A phenylalanine on a loop, flanked by helices rich in alanine and arginine, marks this site on a glycosyltransferase family 1 protein from Verrucomicrobiota.

Target sequence: MKFTTIGQWYWGGSVEVDGKFLDLSKKFAFEQYVDLPMRVPDARFELAMNLPRSDPERKRLARQGWQLVDPHHVARTPAKYRRYIAGALAEFTAIKGVDVMWRTGWLSDRAAAFLASGRPVITEATGAGKYLPRESGFHFVAGLDEAAAAVERVIADWPRRSRLARKCAVEVFDAPKNLRRILDF

Starting binder, 65 residues: MTIRELFRDILDGIERGDFEIVADRVQALKEEFPGDPDAQLVVNSVLFLYFRRGDMEYLPIYLNN

In silico complex, binder last:
């Protein structure tokens, strides 16, 4: 029962917001979730992240129960990427702190790919939930306890959660419909 | 190009089946308007369309910006 994401572990600088210093890297976004594999031992937590082979972070994450894979290996072609997503029950990812704090409504293009494949998305709230069906494939969480509970809910009810994820994608990401509405047709 | 011109080209491209222009204009949305909510919705909607079609050559290796 695999939960995964794909991304950049280290990503550019930081910003000061309302007197707080926010790091834009996935490393700091994931810090509060680092114990998640120990909280849900029946699940497999995987990260397809661009960590150098010699990076001590690899050993730290592995000791906490995370499995690391090379994103270039699993996602280098569209067919591999689609197969990689289909090999997971759901996505679990953390979001850059500025998007959470400011409630920007940000929703990753990766989330669309997981939902399109019938895979639920467990992630942090950015305000995007107001644009979604009441019963969506998203599970918005704040902190480790809520993330663990969401993982368990997805496992316990996966066939229904999978159908809701696909339905959400079909309803929300209809390109001609969205474009006509935006262009005021 | 304005954001509305990009949106128009994408819609027209989808309707004509011209996915080379769709991919080009989607890339321009991502580069020129990365924080715009409508741009994000359009990009995600085109990605969903690519997944449905199995036409995945335009999907980047890393999707998280």
């Amino acid at each position: 029962m695999k939960f995964t994401t794909i991304g950049q572990w280290y990503w550019g600088g930081s910003v000061e917001v309302d007197g707080k210093f926010l790091d834009l890297s996935k490393k700091f976004a994931f810090e509060q979730y680092v114990d998640l594999p120990m909280r849900v031992p029946d699940a497999r937590f995987e990260l397809a992240m661009n960590l150098p082979r010699s990076d001590p972070e690899r050993k730290r994450l592995a000791r906490q129960g995370w499995q690391l894979v090379d994103p270039h290996h699993v996602a280098r072609t569209p067919a591999k990427y689609r197969r990689y997503i289909a090999g997971a029950l759901a996505e679990f990812t953390a979001i850059k702190g500025v998007d959470v704090m400011w409630r920007t409504g940000w929703l990753s293009d990766r989330a669309a790919a997981f939902l399109a494949s019938g895979r639920p998305v467990i992630t942090e709230a950015t305000g995007a939930g107001k644009y979604l069906p009441r019963e969506s494939g998203f599970h918005f969480v704040a902190g480790l306890d809520e993330a663990a509970a969401a993982v368990e809910r997805v496992i316990a009810d996966w066939p229904r959660r999978s159908r809701l994820a696909r339905k959400c994608a079909v309803e929300v990401f209809d390109a001609p419909k969205n474009l006509r509405r935006i262009l005021d047709f | 190009m304005t954001i509305r011109e990009l949106f128009r080209d994408i819609l027209d491209g989808i309707e004509r089946g011209d996915f080379e222009i769709v991919a080009d204009r989607v890339q321009a949305l991502k580069e020129e308007f990365p924080g715009d909510p409508d741009a994000q919705l359009v990009v995600n909607s085109v990605l969903f369309l690519y997944f449905r079609r199995g036409d995945m050559e335009y999907l980047p290796i890393y999707l998280n910006n």

The binder's third helix lies across that residue, target Phe173, while its first helix covers target Leu179 and its neighbors. Every judgment of binding here, like every structure, comes from computation rather than experiment. Each trial edits the incumbent, meaning the best binder so far, and the edits carry forward only if they improve on it.

## Trial 1: Phe51Asn

What happens when Phe51Asn puts a small amide in place of a ring on helix 3?

The variant is predicted to bind worse. Phe51 rests against target Arg82, Ala113 and Ala116, and its backbone hydrogen-bonds to Arg82. Asparagine loses that bond and only grazes the patch, probably leaving nonpolar surface uncovered.

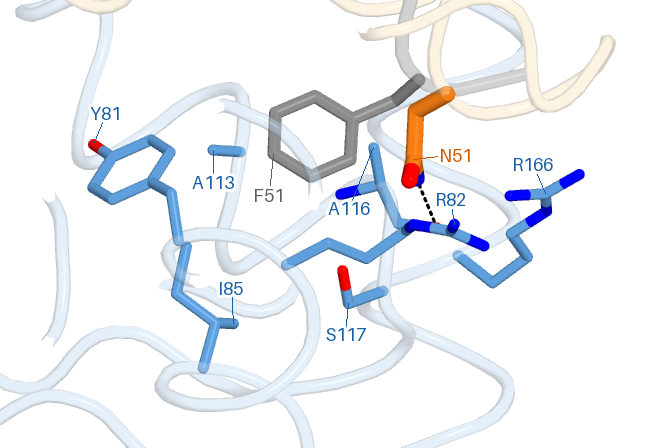
Phe51Asn, with the old side chain gray, the new one orange, and target residues including Arg82, Ala113 and Ala116 blue. In every panel, a dashed line is a polar contact in that particular model; the discussion ignores those that don't recur across predictions.

## Trial 2: Phe51Trp

How does a larger ring, Phe51Trp, fare?

Predicted binding is essentially unchanged, so the start remains the incumbent. Tryptophan covers the same target residues and reaches Ser117, but the backbone bond to target Arg82 disappears. Gain and loss may cancel.

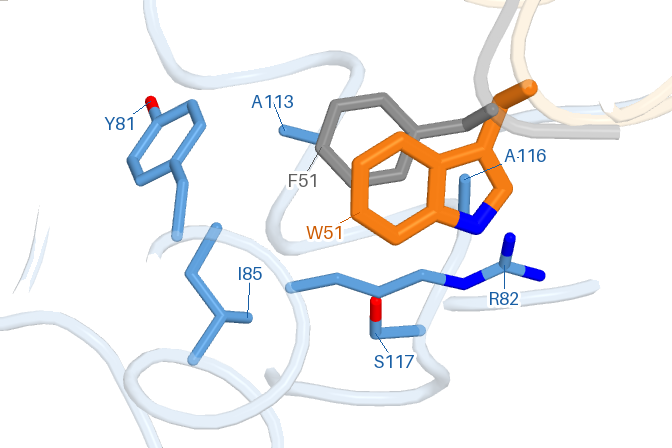
Phe51Trp beside target Arg82, Ala113, Ala116 and Ser117.

## Trial 3: Asn44His and Val46Gly

What follows from pairing Asn44His with Val46Gly in helix 3?

The modelled interface deteriorates. Asn44 hydrogen-bonds to the backbone of target Leu107 and touches Ala112 and Phe173, whereas histidine merely skims target residues 107 to 109. Glycine gives up valine's faint contact with target Ala175 and may loosen the helix. The binder shifts, and either edit could be responsible.

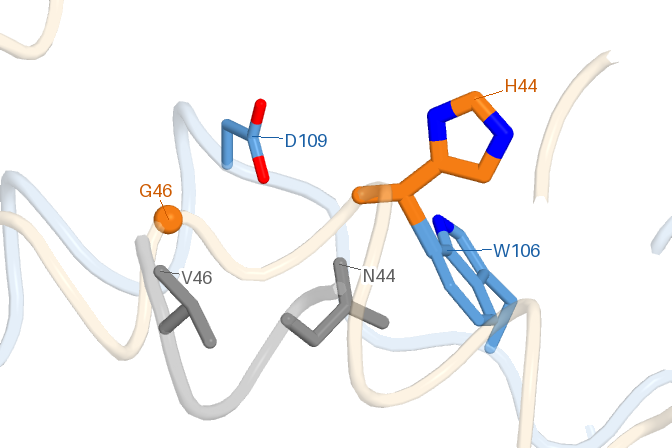
Asn44His and Val46Gly near target Trp106 and Asp109, with the old binder superimposed on the new pose.

## Trial 4: Ile14Arg

What does Ile14Arg, a new charge on helix 1, do?

It comes out far behind in the prediction. Ile14 lightly touches target Ala175, Pro176 and Leu179, and with arginine the binder cannot be placed reliably. A long, charged side chain plausibly fits poorly against this nonpolar patch.

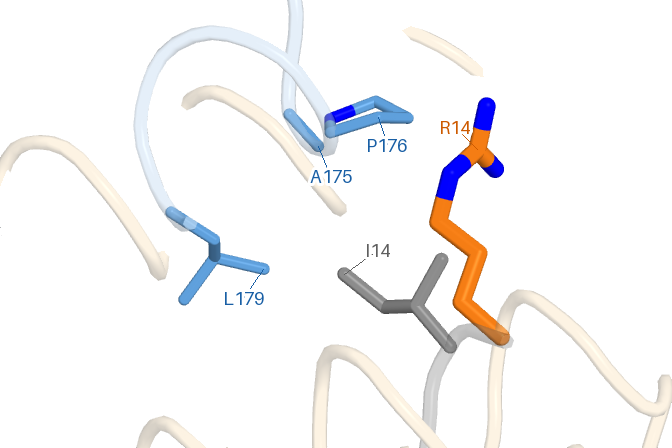
Ile14Arg with target Ala175, Pro176 and Leu179.

## Trial 5: Phe51Trp and Arg52Asp

What if Phe51Trp returns alongside its helix 3 neighbor Arg52Asp?

The pair is predicted to bind better and becomes the incumbent. Arg52 holds a positive charge near target Arg166, and aspartate turns that repulsion into a salt bridge. Trp51 keeps phenylalanine's contacts, including the backbone bond, and adds a hydrogen bond to target Ser117. Since tryptophan alone makes little difference, the charge change probably drives the gain, though the edits may cooperate.

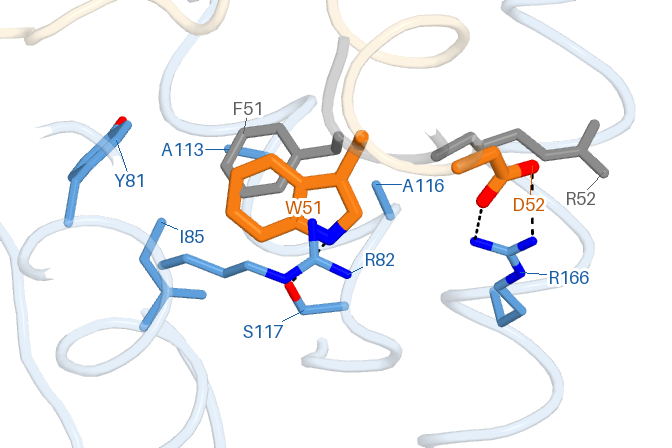
Phe51Trp and Arg52Asp with target Arg82, Ser117 and Arg166.

## Trial 6: Val42Arg

Where does Val42Arg, earlier in helix 3, leave the design?

Predicted binding is reduced. Valine sits against target Leu179. Arginine keeps that contact and hydrogen-bonds to the backbone of target Asn178, but also approaches target Arg181, while binder Asp38 loses target Ile182. Repulsion between the arginines may outweigh the new bond.

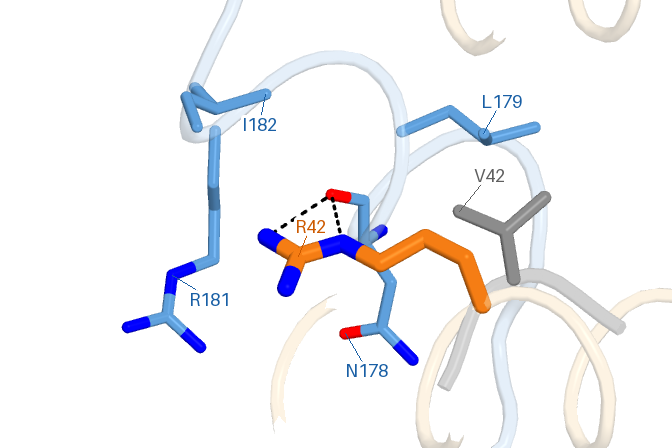
Val42Arg among target Asn178, Leu179, Arg181 and Ile182.

## Trial 7: Asp52Asn

What is the effect of removing a charge with Asp52Asn?

The calculation rates the two about equally, and Asp52 stays. A hydrogen bond to target Arg166 replaces the salt bridge. This suggests that escaping the original repulsion matters more than supplying an opposite charge.

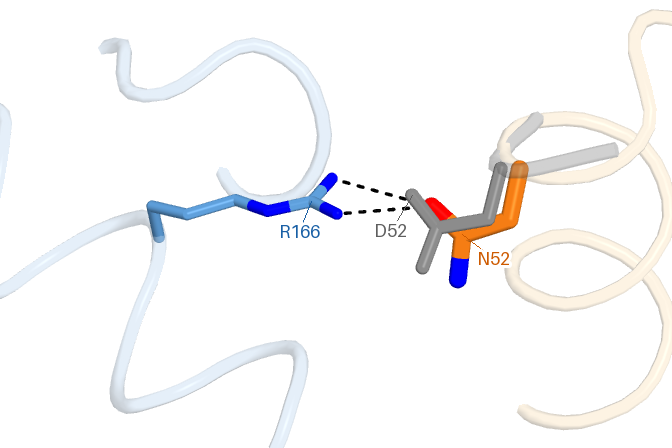
Asp52Asn beside target Arg166.

## Trial 8: Ser45Trp and Leu47Phe

How do two aromatic edits on helix 3, Ser45Trp and Leu47Phe, perform?

They are strongly disfavored by the calculation. In the incumbent, Ser45 fits against target Phe173 and Ala175 and hydrogen-bonds to Asn178, while Leu47 lies on target Asp109, Ala112 and Ala113. The variant has no dependable docked arrangement. Crowding at position 45 is plausible, but the edits cannot be separated.

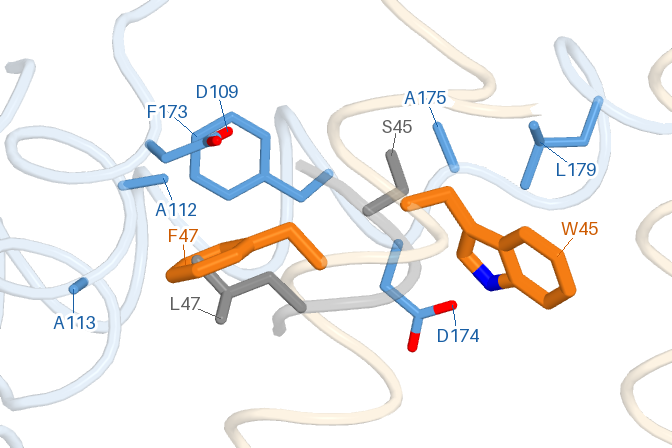
Ser45Trp and Leu47Phe with target Asp109, Ala112, Phe173 and Ala175.

## Trial 9: Ser45Tyr and Leu47Ile

What about Ser45Tyr and Leu47Ile at the same positions?

This variant is predicted to bind far worse, and its placement is again too uncertain to read contacts from. Isoleucine is the same size as leucine, so suspicion falls more on the ring occupying serine's small space.

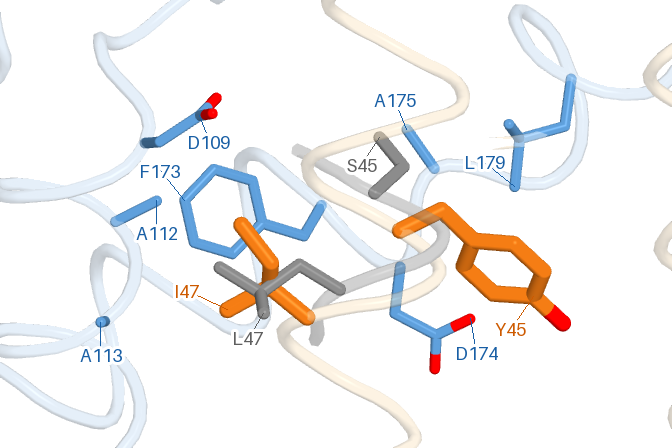
Ser45Tyr and Leu47Ile with target Ala112, Ala113, Phe173 and Ala175.

## Trial 10: Trp51Asp

How does an acid on helix 3, Trp51Asp, compare?

It comes out behind in the prediction. Tryptophan's broad packing and its hydrogen bonds give way to glancing contact with target Arg82 and Ala116. Even beside an arginine, negative charge seems a poor substitute for a ring.

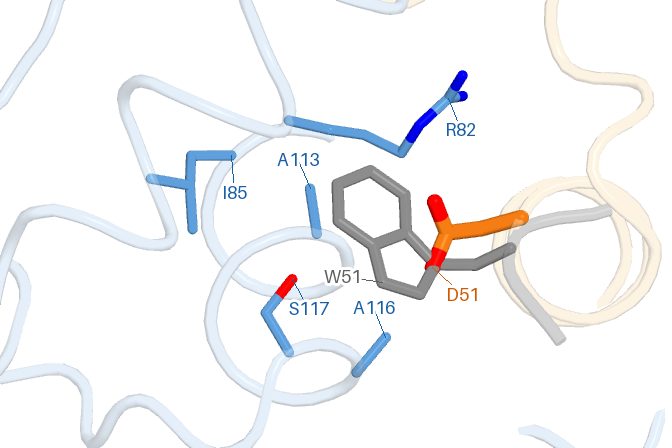
Trp51Asp near target Arg82, Ala116 and Ser117.

## Trial 11: Asn44Ile and Leu63Phe

What comes of Asn44Ile in helix 3 with Leu63Phe in helix 4?

Predicted binding stays about level, and neither edit is kept. Isoleucine touches target Leu107 and Phe173 but lacks asparagine's hydrogen bonds to the backbone of Leu107 and Asp109. Binder position 63 trades target Pro71 for Tyr81. New packing may offset the lost bonds.

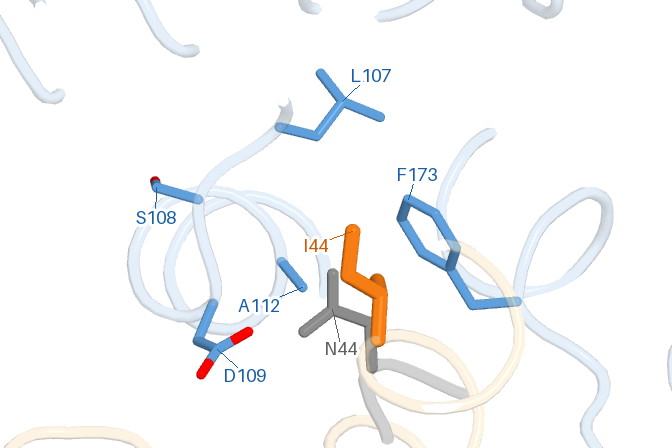
Asn44Ile with target Leu107, Asp109 and Phe173.

## Trial 12: Asn44Met and Ser45Leu

How does helix 3 respond to the nonpolar pair Asn44Met and Ser45Leu?

The modelled interface deteriorates. Methionine lies along target residues 107 to 109 without asparagine's hydrogen bonds, and leucine keeps serine's neighbors but loses its bond to target Asn178. Binder Ile10, Asp38 and Leu41 also lose contacts, suggesting that added bulk disturbs how the helices sit.

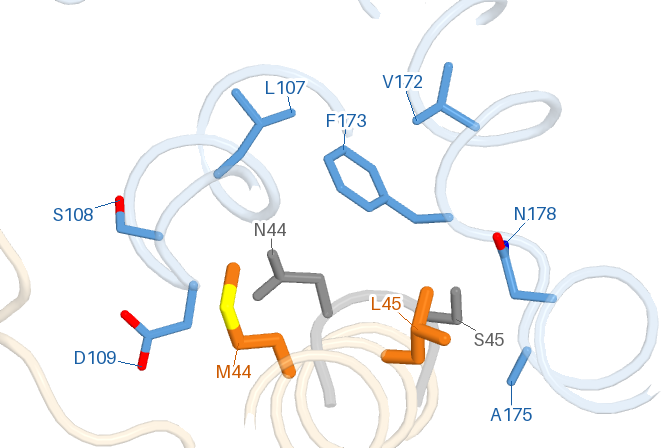
Asn44Met and Ser45Leu with target Leu107, Asp109, Phe173 and Asn178.

## Trial 13: Ile10Ala and Ile14Thr

What happens when Ile10Ala and Ile14Thr trim helix 1?

The prediction hardly moves, and the incumbent stands. Alanine still reaches target Leu179, and threonine settles on target Pro176, which isoleucine only brushes. Both positions appear to tolerate smaller residues, so arginine's effect at 14 probably reflects its length or charge.

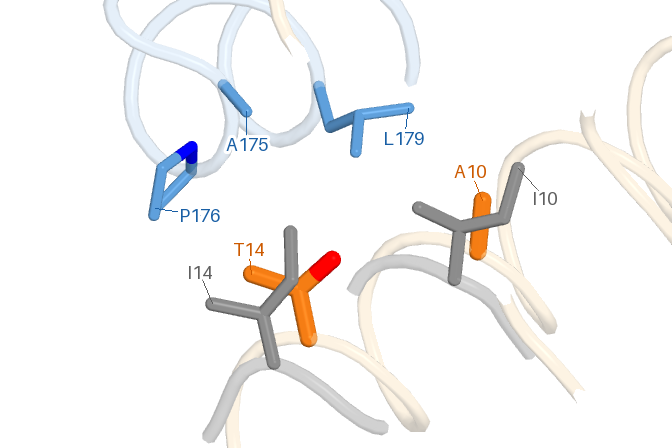
Ile10Ala and Ile14Thr beside target Ala175, Pro176 and Leu179.

## Trial 14: Ser45Leu and Met56Trp

How does Ser45Leu fare with Met56Trp in helix 4?

The pair is disfavored by the calculation. Tryptophan meets target Pro78 and Arg82, as methionine does. Leucine again forfeits the bond to target Asn178, and binder Leu41 comes away from target Phe173 and Asn178. The recurring pattern points to Ser45Leu without isolating it.

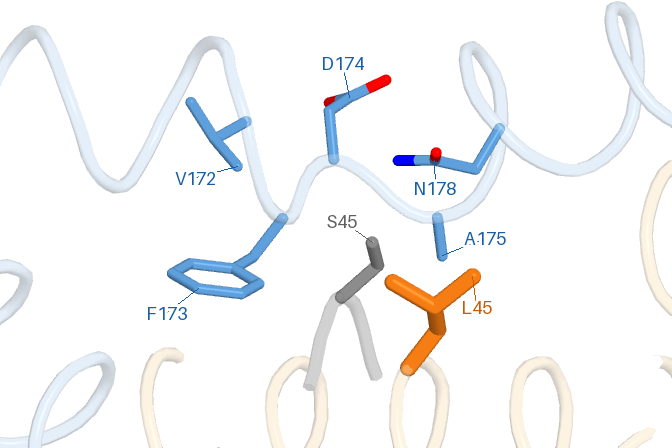
Ser45Leu with target Phe173, Ala175 and Asn178.

## Trial 15: Phe48Val

What results when Phe48Val removes a ring from helix 3?

The modelled interface improves, and Val48 joins the incumbent. Phenylalanine spans target Ala116, Arg166, Ala169, Val170 and Phe173, of which valine retains only Ala116 and Phe173. Binder Trp51 gains target Ile85, but other contacts lapse, including Asn44's bond to target Asp109. Relief of crowding is possible, though the contacts alone do not explain the gain.

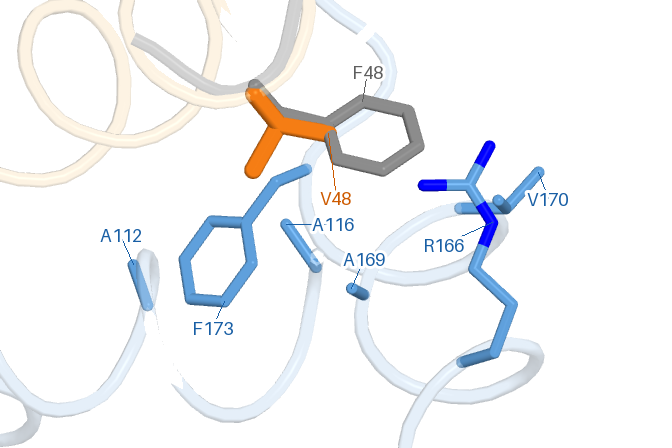
Phe48Val among target Ala116, Arg166, Ala169, Val170 and Phe173.

## Trial 16: Pro60Glu

What does Pro60Glu do in helix 4?

Predicted binding is improved, and the edit carries forward. Proline makes no lasting contact, whereas glutamate leans on target Pro78. Binder Leu63 gains target Thr77, and Asn44 regains its bond to the backbone of target Asp109. Proline lacks the amide hydrogen that helices use, so replacing it may steady helix 4.

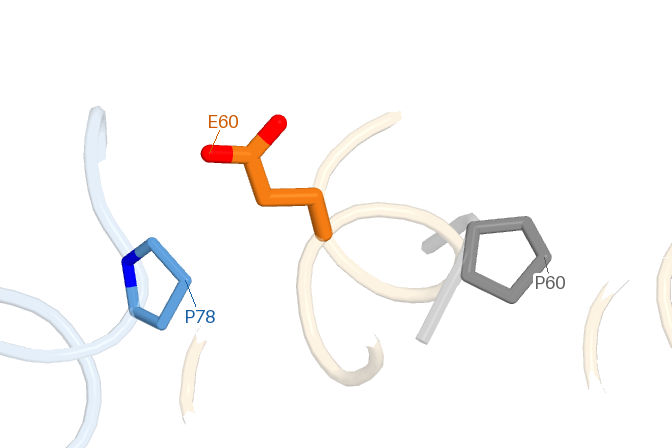
Pro60Glu near target Pro78, with the old binder superimposed on the new pose.

## Trial 17: Trp51Gln

How does Trp51Gln, a flexible amide on helix 3, compare?

It is predicted to bind worse. Tryptophan now contacts target Tyr81, Arg82, Ile85, Ala113, Ala116 and Ser117. Glutamine keeps only Ala113 and loses the hydrogen bonds. Like asparagine and aspartate, it seems too small and polar for this patch.

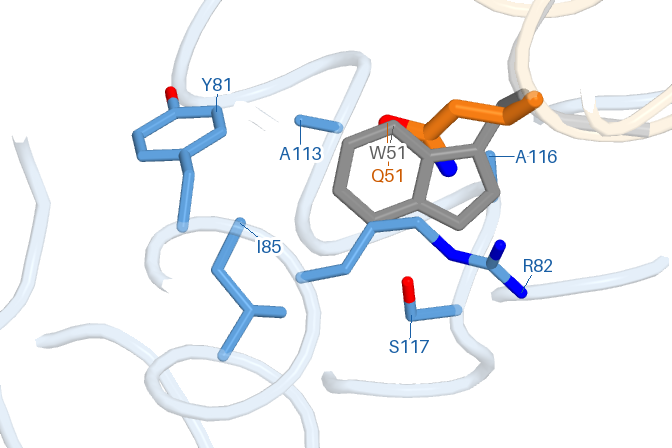
Trp51Gln with target Tyr81, Arg82, Ile85, Ala113 and Ser117.

## Trial 18: Leu47Ala and Leu63Ile

What follows from Leu47Ala in helix 3 with Leu63Ile in helix 4?

Predicted binding is reduced. Alanine loses target Ala113 and scarcely reaches Asp109 and Ala112, while isoleucine preserves leucine's contacts with target Thr77, Pro78 and Tyr81. Lost packing at 47 is the likelier cause, apparently outweighing a new salt bridge from binder Lys30 to target Asp109.

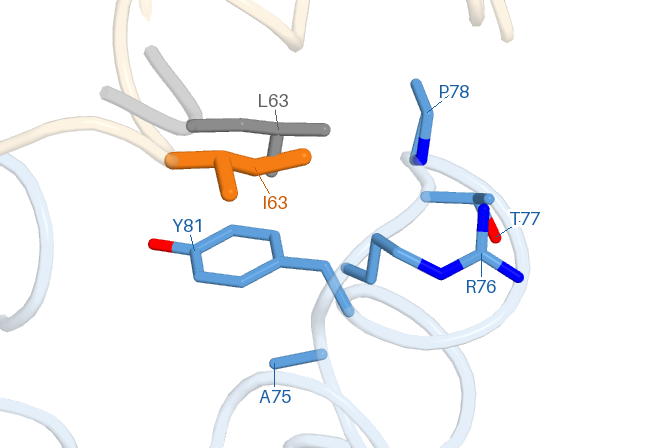
Leu63Ile beside target Thr77, Pro78 and Tyr81.

## What the target wants

The best design is that of trial 16. It carries Phe48Val, Phe51Trp, Arg52Asp and Pro60Glu, has a confidently modelled interface, and is predicted to bind far better than the start.

Final binder: MTIRELFRDILDGIERGDFEIVADRVQALKEEFPGDPDAQLVVNSVLVLYWDRGDMEYLEIYLNN

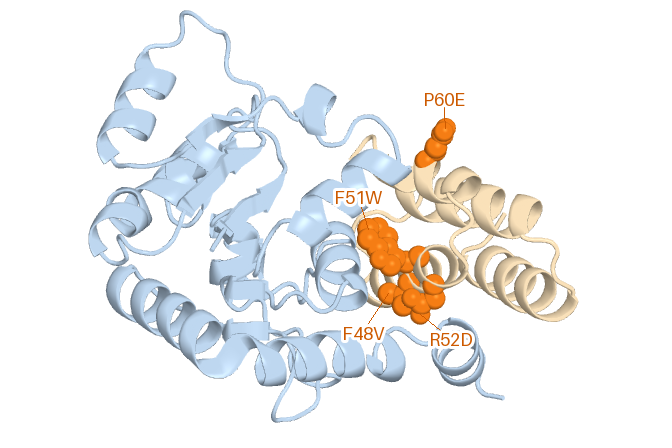
The final complex, with the target pale blue, the binder pale orange, and side chains that differ from the start as orange spheres.

The predictions favor an interface carried by binder helix 3, with an aromatic ring at 51, valine over phenylalanine at 48, and aspartate or asparagine at 52, facing target Arg166. Paired edits suggest keeping a small hydrogen-bonding serine at 45 and leucine at 47. Asn44 ties the binder to the target backbone, although isoleucine is tolerated in one pairing. On either side, helix 1 covers target Leu179 with nonpolar side chains, and helix 4 meets target Pro78, with glutamate preferred to proline at 60.

The predictions disfavor arginine at binder positions 14, 42 and probably 52, smaller polar residues at 51, and, in every pairing tried, added bulk at 45.